The target is a DUF982 domain-containing protein from Rhizobiaceae, and the sequence used may be just one domain of it. The binder is a nanobody, and its site spans a helical surface and a loop near the target's N-terminus.

Target sequence: MSTLVIESDFTVAWKVPVQVRVGRGFVESVRGPEEGLQYLSYRWPVTSGTCYDEARLKCLRALQKRFPCEAARDAFILAAQEARMLAS

Starting nanobody: QVQLVESGGALVQPGGSLRLSCAASGFTYPPLSVRWYRQAPGKEREWVAGMLPGFDVTSYEDSVKGRFTISRDDARNTVYLQMNSLKPEDTAVYYCNVLSGRHYWGQGTQVTVSS

Numbering runs sequentially along each chain, not by an antibody scheme. All structures and binding outcomes here come from computation, with none measured.

Initially, the binder's CDR1 lies along the target's helix from E34 to R43, with binder R35 forming a salt bridge to E34. CDR2 covers target F10, L37, L60 and L63, while the framework meets the target's loop at E7 to D9.

The first design changes S33->K, L52->R and F55->W, and is predicted to bind far more weakly than the start. No reliable pose emerges. Originally, S33 hydrogen-bonds to target E34, L52 rests on target F10 and L63, and F55 lies against target L37, R56 and L60. Charge or extra bulk may suit this largely hydrophobic patch poorly, but the three effects cannot be separated.

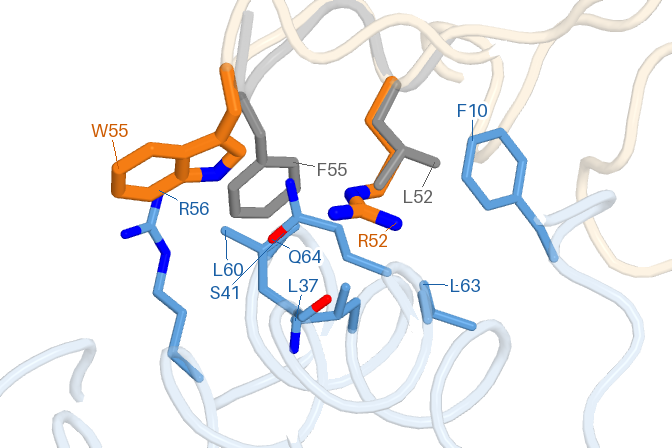
Binder F55->W and L52->R are overlaid on the earlier pose near target F10, L37 and L60, with old side chains gray, new ones orange and target residues blue. Dashes in these pictures mark polar contacts in a single prediction; the text counts only contacts that most of the models share.

With L32->F, V57->L and H103->Y, predicted affinity rises. In CDR1, F32 keeps the leucine's contacts with target E34, L37 and Q38 and also reaches Y42. In CDR3, Y103 hydrogen-bonds to target E34, which the histidine only grazed. L57 touches the target more lightly than the valine did, so the aromatics are the likelier contributors, though neither is tested alone. This becomes the working design.

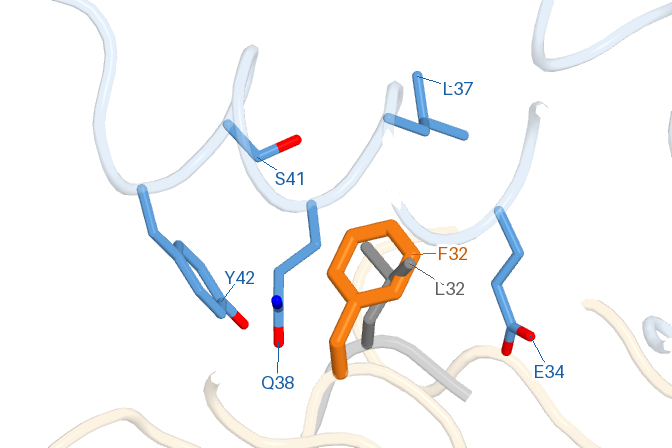
Binder L32->F is shown with target E34, L37, Q38 and Y42.

Combining R35->H, D56->Y and L99->Q is expected to hurt greatly, and leaves the pose uncertain. Histidine is shorter than arginine and mostly neutral, so it probably cannot maintain the salt bridge to target E34. Glutamine puts a polar group where L99 packs against target E34, E35 and Q38. D56 has no steady contact to lose.

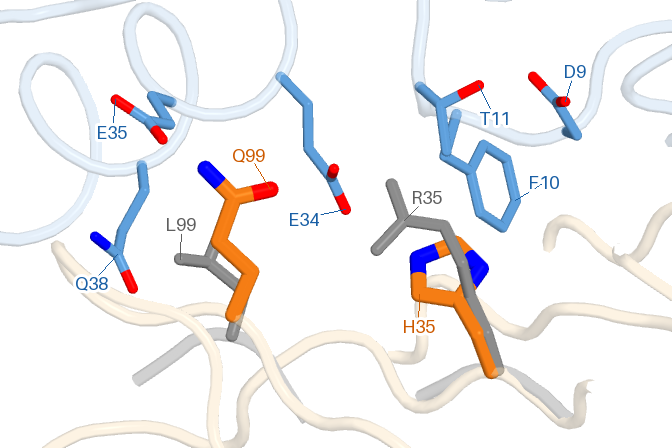
Binder L99->Q and R35->H are overlaid on the earlier pose beside target F10, E34, E35 and Q38.

The design carrying P31->D, L57->I and T58->V underperforms badly in silico, with no dependable pose. The original residues only brush the target: P31 at Y42, L57 at L4, L60 and Q64, and T58 at L4. Such light contacts do not explain the result.

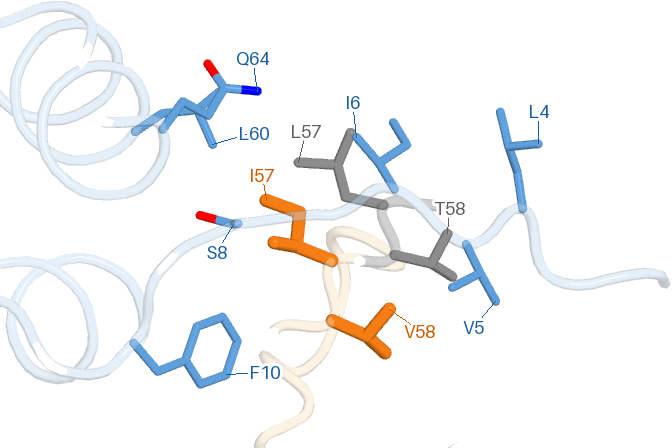
Binder L57->I and T58->V appear near target L4, L60 and Q64.

The single change S59->W increases predicted affinity. The serine, in CDR2, hardly reaches target I6, whereas the tryptophan packs against target F10, plausibly giving that ring a broad hydrophobic partner. The pose also shifts, adding hydrogen bonds from binder R35 to target T11 and from the binder's P30 backbone to target Y42. The working design keeps W59.

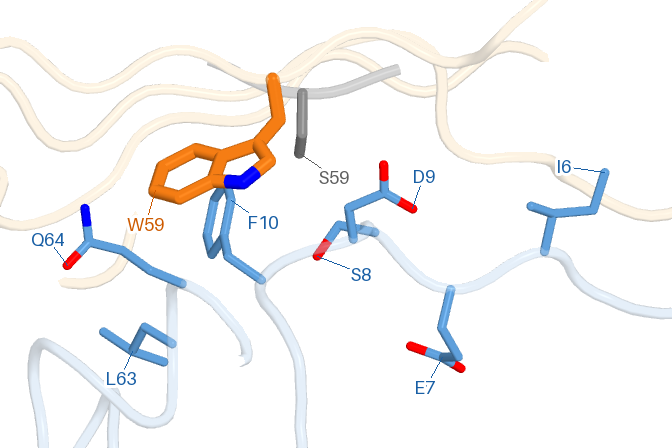
Binder S59->W is shown with target I6, F10, L63 and Q64.

Next come P53->L, G54->L and D56->G in CDR2, and the design outperforms the working design in silico. Positions 53 and 56 have no steady target contact before or after, and L54 just skims target S41 and Y42. Binder Y29 even loses its packing on Y42, and the P30 backbone its hydrogen bond. The contacts do not account for the gain, which might reflect loop shape. All three changes carry forward.

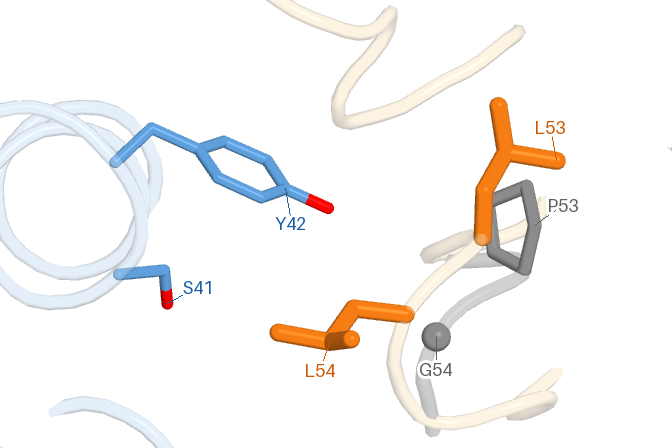
Binder G54->L and P53->L are shown near target S41 and Y42.

Predicted affinity falls steeply with F32->M, R35->L and L99->H, and the binder cannot be placed reliably. In the working design, all three positions meet target E34, and R35 also hydrogen-bonds to target S8 and T11. Leucine can supply neither those bonds nor the salt bridge, although the lost ring at 32 or the more polar residue at 99 could matter too.

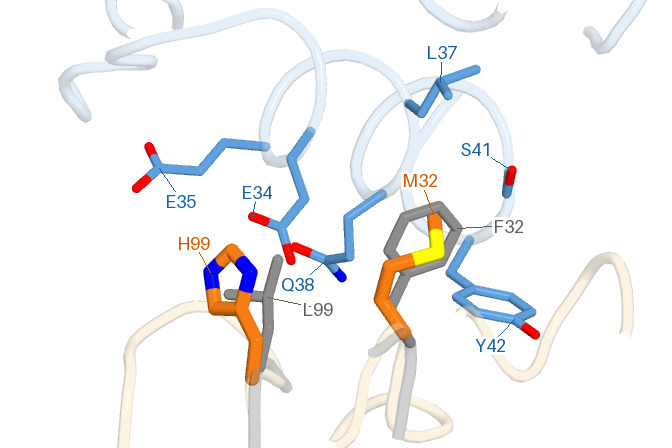
Binder F32->M and L99->H are overlaid on the earlier pose against target E34, L37, Q38 and Y42.

On its own, F32->Y is predicted to bind much more weakly. The tyrosine still lies against target L37, Q38 and Y42, but no longer packs on E34. Since the only difference is a hydroxyl, this spot probably has little room for an added polar group.

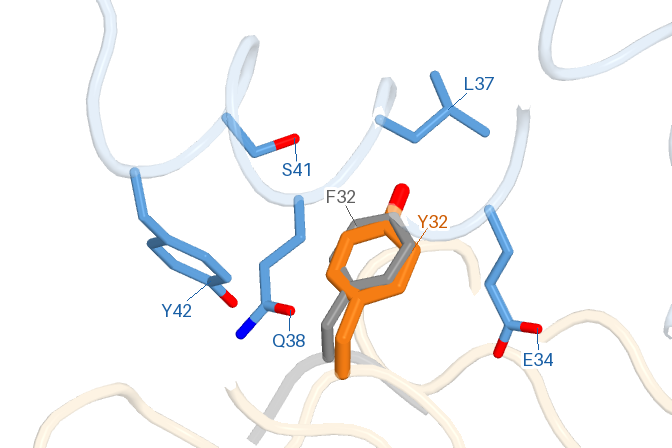
Binder F32->Y is shown among target E34, L37, Q38 and Y42.

For P30->V, F32->H and Y103->H, predicted affinity decreases sharply, and no trustworthy pose results. The design replaces the proline resting on target Y42 and the tyrosine hydrogen-bonded to target E34. It also puts a smaller, polar ring at 32, which may cover the target helix less well.

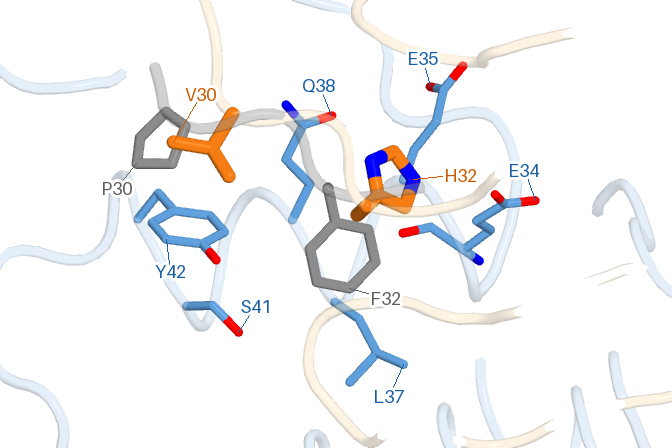
Binder F32->H and P30->V appear beside target L37, Q38 and Y42.

Together, P31->I, G56->E and R102->G are expected to help. None of the new residues contacts the target steadily, and among the old ones only P31 brushes target Y42. Any benefit is presumably indirect, perhaps through loop conformation or overall charge. These changes join the working design.

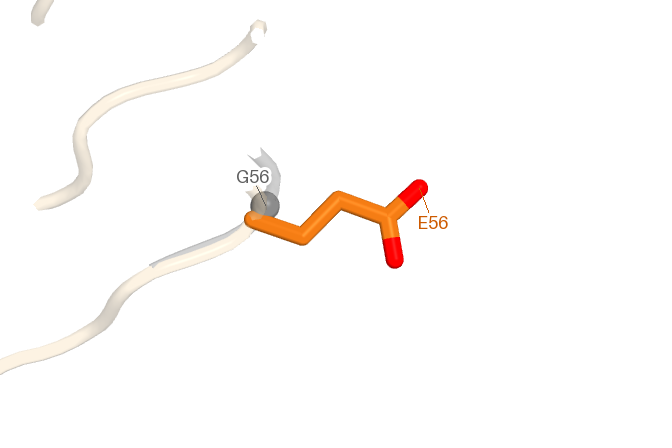
Binder G56->E is shown with no target residue close enough to draw.

A design with F32->L, L57->I and Y103->H underperforms by a wide margin in silico. L32 meets the same target residues as the phenylalanine, and I57 still packs on target Q64. H103, however, loses the hydrogen bond to target E34 and most of the tyrosine's packing, while binder L99 leaves target Q38. A looser hold on this helix is a reasonable, though unisolated, explanation.

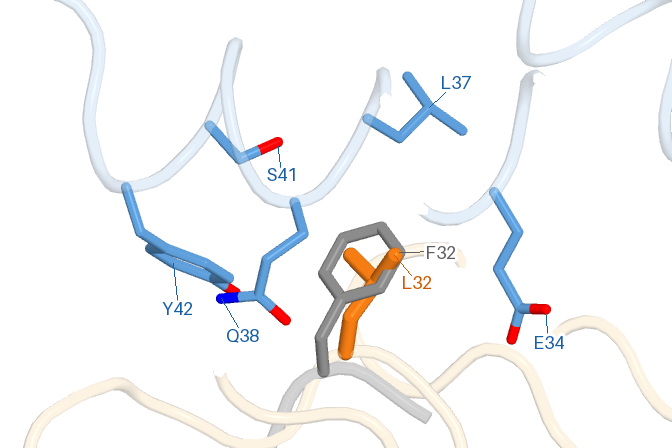
Binder F32->L is shown against target E34, L37, Q38 and Y42.

Making F32->L, V34->A and W59->S lowers predicted affinity. L32 again keeps the same partners, but A34 loses the valine's slight touch on target F10, and S59 contacts target I6 instead of F10. Uncovering F10 would fit the earlier benefit of tryptophan, though the other changes may contribute.

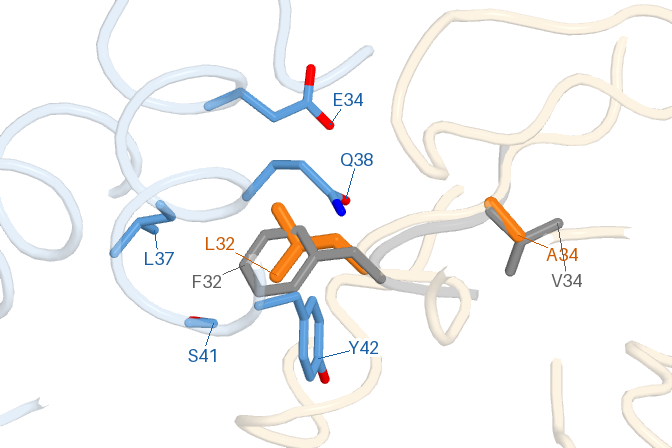
Binder F32->L and V34->A are shown near target E34, L37, Q38 and Y42.

With V34->W alone, predicted affinity falls a long way. The tryptophan finds no steady target contact, while binder L57 leaves target Q64 and binder L54 settles on target Y42. This position usually points into a nanobody's core, so a large ring may distort the loops it supports.

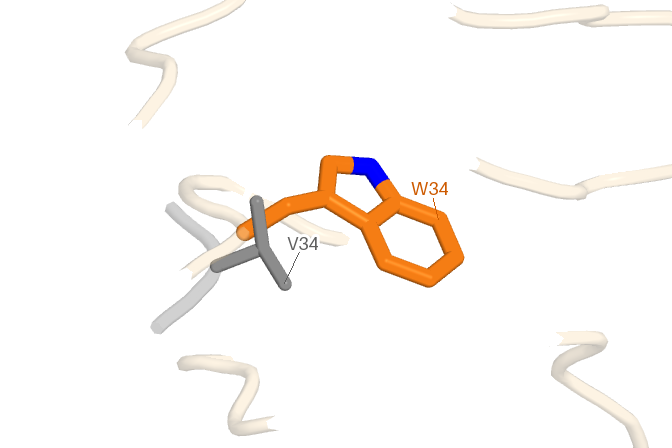
Binder V34->W is shown with no target residue within drawing range.

The changes V34->L, G50->S and L99->F give a design predicted to bind more weakly. L34 loses touch with target F10, S50 packs on it more than the glycine did, and F99 keeps the leucine's partners. Binder Y103 gives up its packing on target E34 and moves its hydrogen bond to E35, possibly nudged by the larger residue at 99.

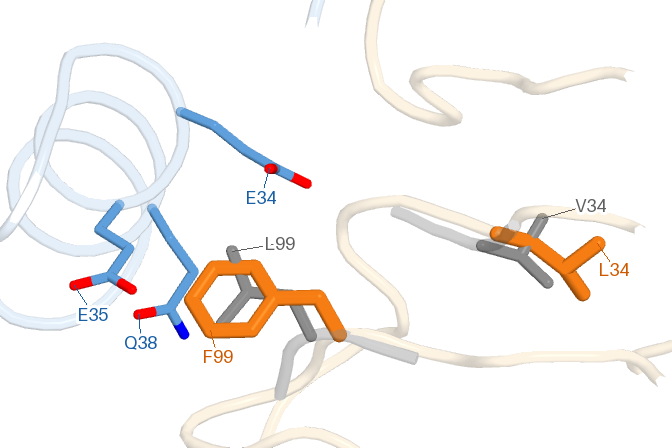
Binder L99->F and V34->L are shown near target E34, E35 and Q38.

Introducing F32->N, M51->L and F55->S is expected to hurt severely, and the pose is unresolved. Small polar residues replace two rings that both pack on target L37, probably sacrificing much hydrophobic contact. M51 has only a glancing contact with target F10 to lose.

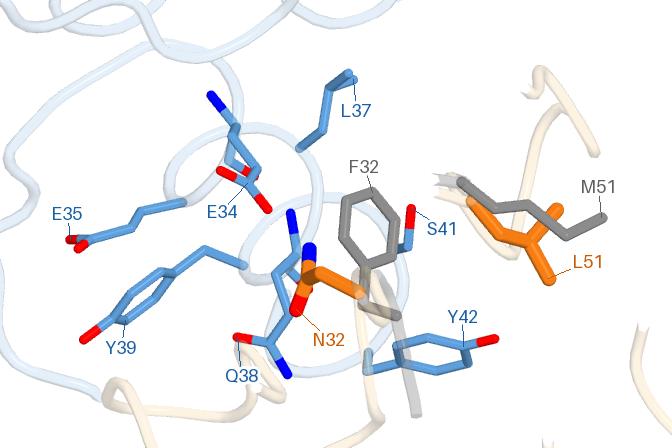
Binder F32->N and M51->L are overlaid on the earlier pose near target E34, L37, Q38 and Y42.

Predicted affinity decreases greatly with P30->I, F55->V and W59->Y. I30 still rests on target Y42 and Y59 on target F10. V55, though, only grazes target L60, where the phenylalanine packed on L37, R56 and L60. That shrinkage is the most visible loss, along with the hydrogen bond from binder Y29 to target R43.

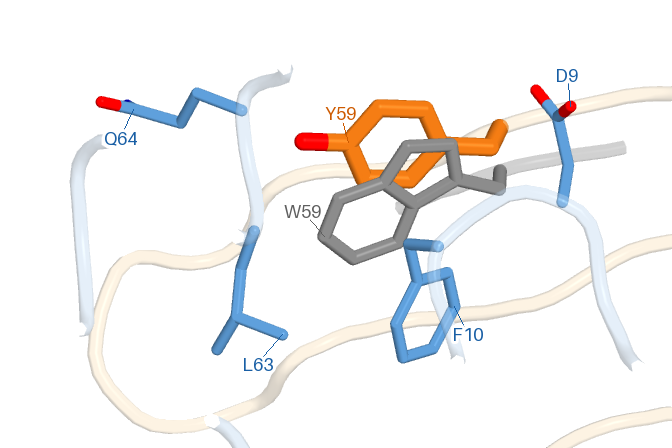
Binder W59->Y is shown with target D9, F10, L63 and Q64.

The combination F32->R, L57->T and Y103->K is predicted to bind far more weakly, with no credible pose. Positive charges near target E34 and E35 might look attractive, but they replace two rings that pack on that helix. Threonine also shortens the residue touching target Q64. Charge apparently fails to make up for the lost fit.

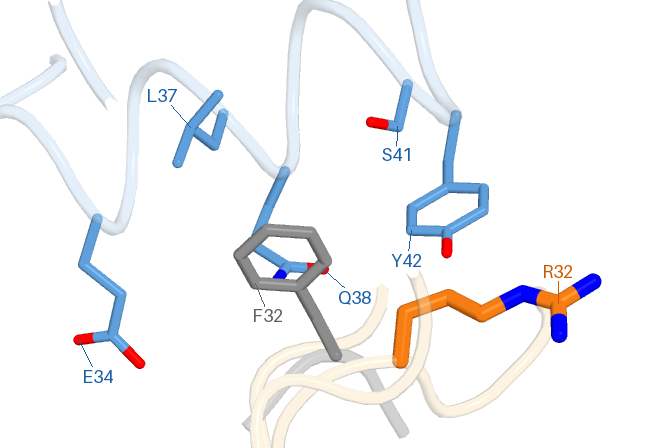
Binder F32->R is shown beside target E34, L37, Q38 and Y42.

The best design overall is the one reached with P31->I, G56->E and R102->G. It also carries L32->F, P53->L, G54->L, V57->L, S59->W and H103->Y. It is predicted to bind far more tightly than the start, and its interface is modelled with confidence.

Final nanobody: QVQLVESGGALVQPGGSLRLSCAASGFTYPIFSVRWYRQAPGKEREWVAGMLLLFELTWYEDSVKGRFTISRDDARNTVYLQMNSLKPEDTAVYYCNVLSGGYYWGQGTQVTVSS

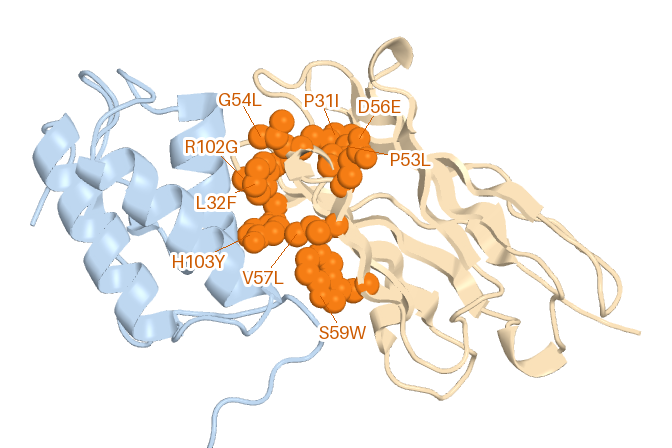
The whole final complex shows the target in pale blue, the binder in pale orange and side chains that differ from the start as orange spheres.

The predictions favor a binder that covers the target's hydrophobic residues while giving its E34 polar partners. On the binder, that means phenylalanine at 32 against target L37, Q38 and Y42, phenylalanine at 55 over target L37 and L60, and L52 and W59 around target F10. Target E34 takes a salt bridge from binder R35 and hydrogen bonds from S33 and Y103, with L99 packed alongside. At the edges, binder Y29 and P30 meet target R43 and Y42, and binder W47 meets the target's loop.

The clearest things to avoid, each tested alone, are a hydroxyl on the binder's ring at 32 and tryptophan in place of its V34. The predictions also disfavor designs that remove R35, shrink F55 or replace the packing rings with polar or charged side chains, though that evidence comes from combined changes.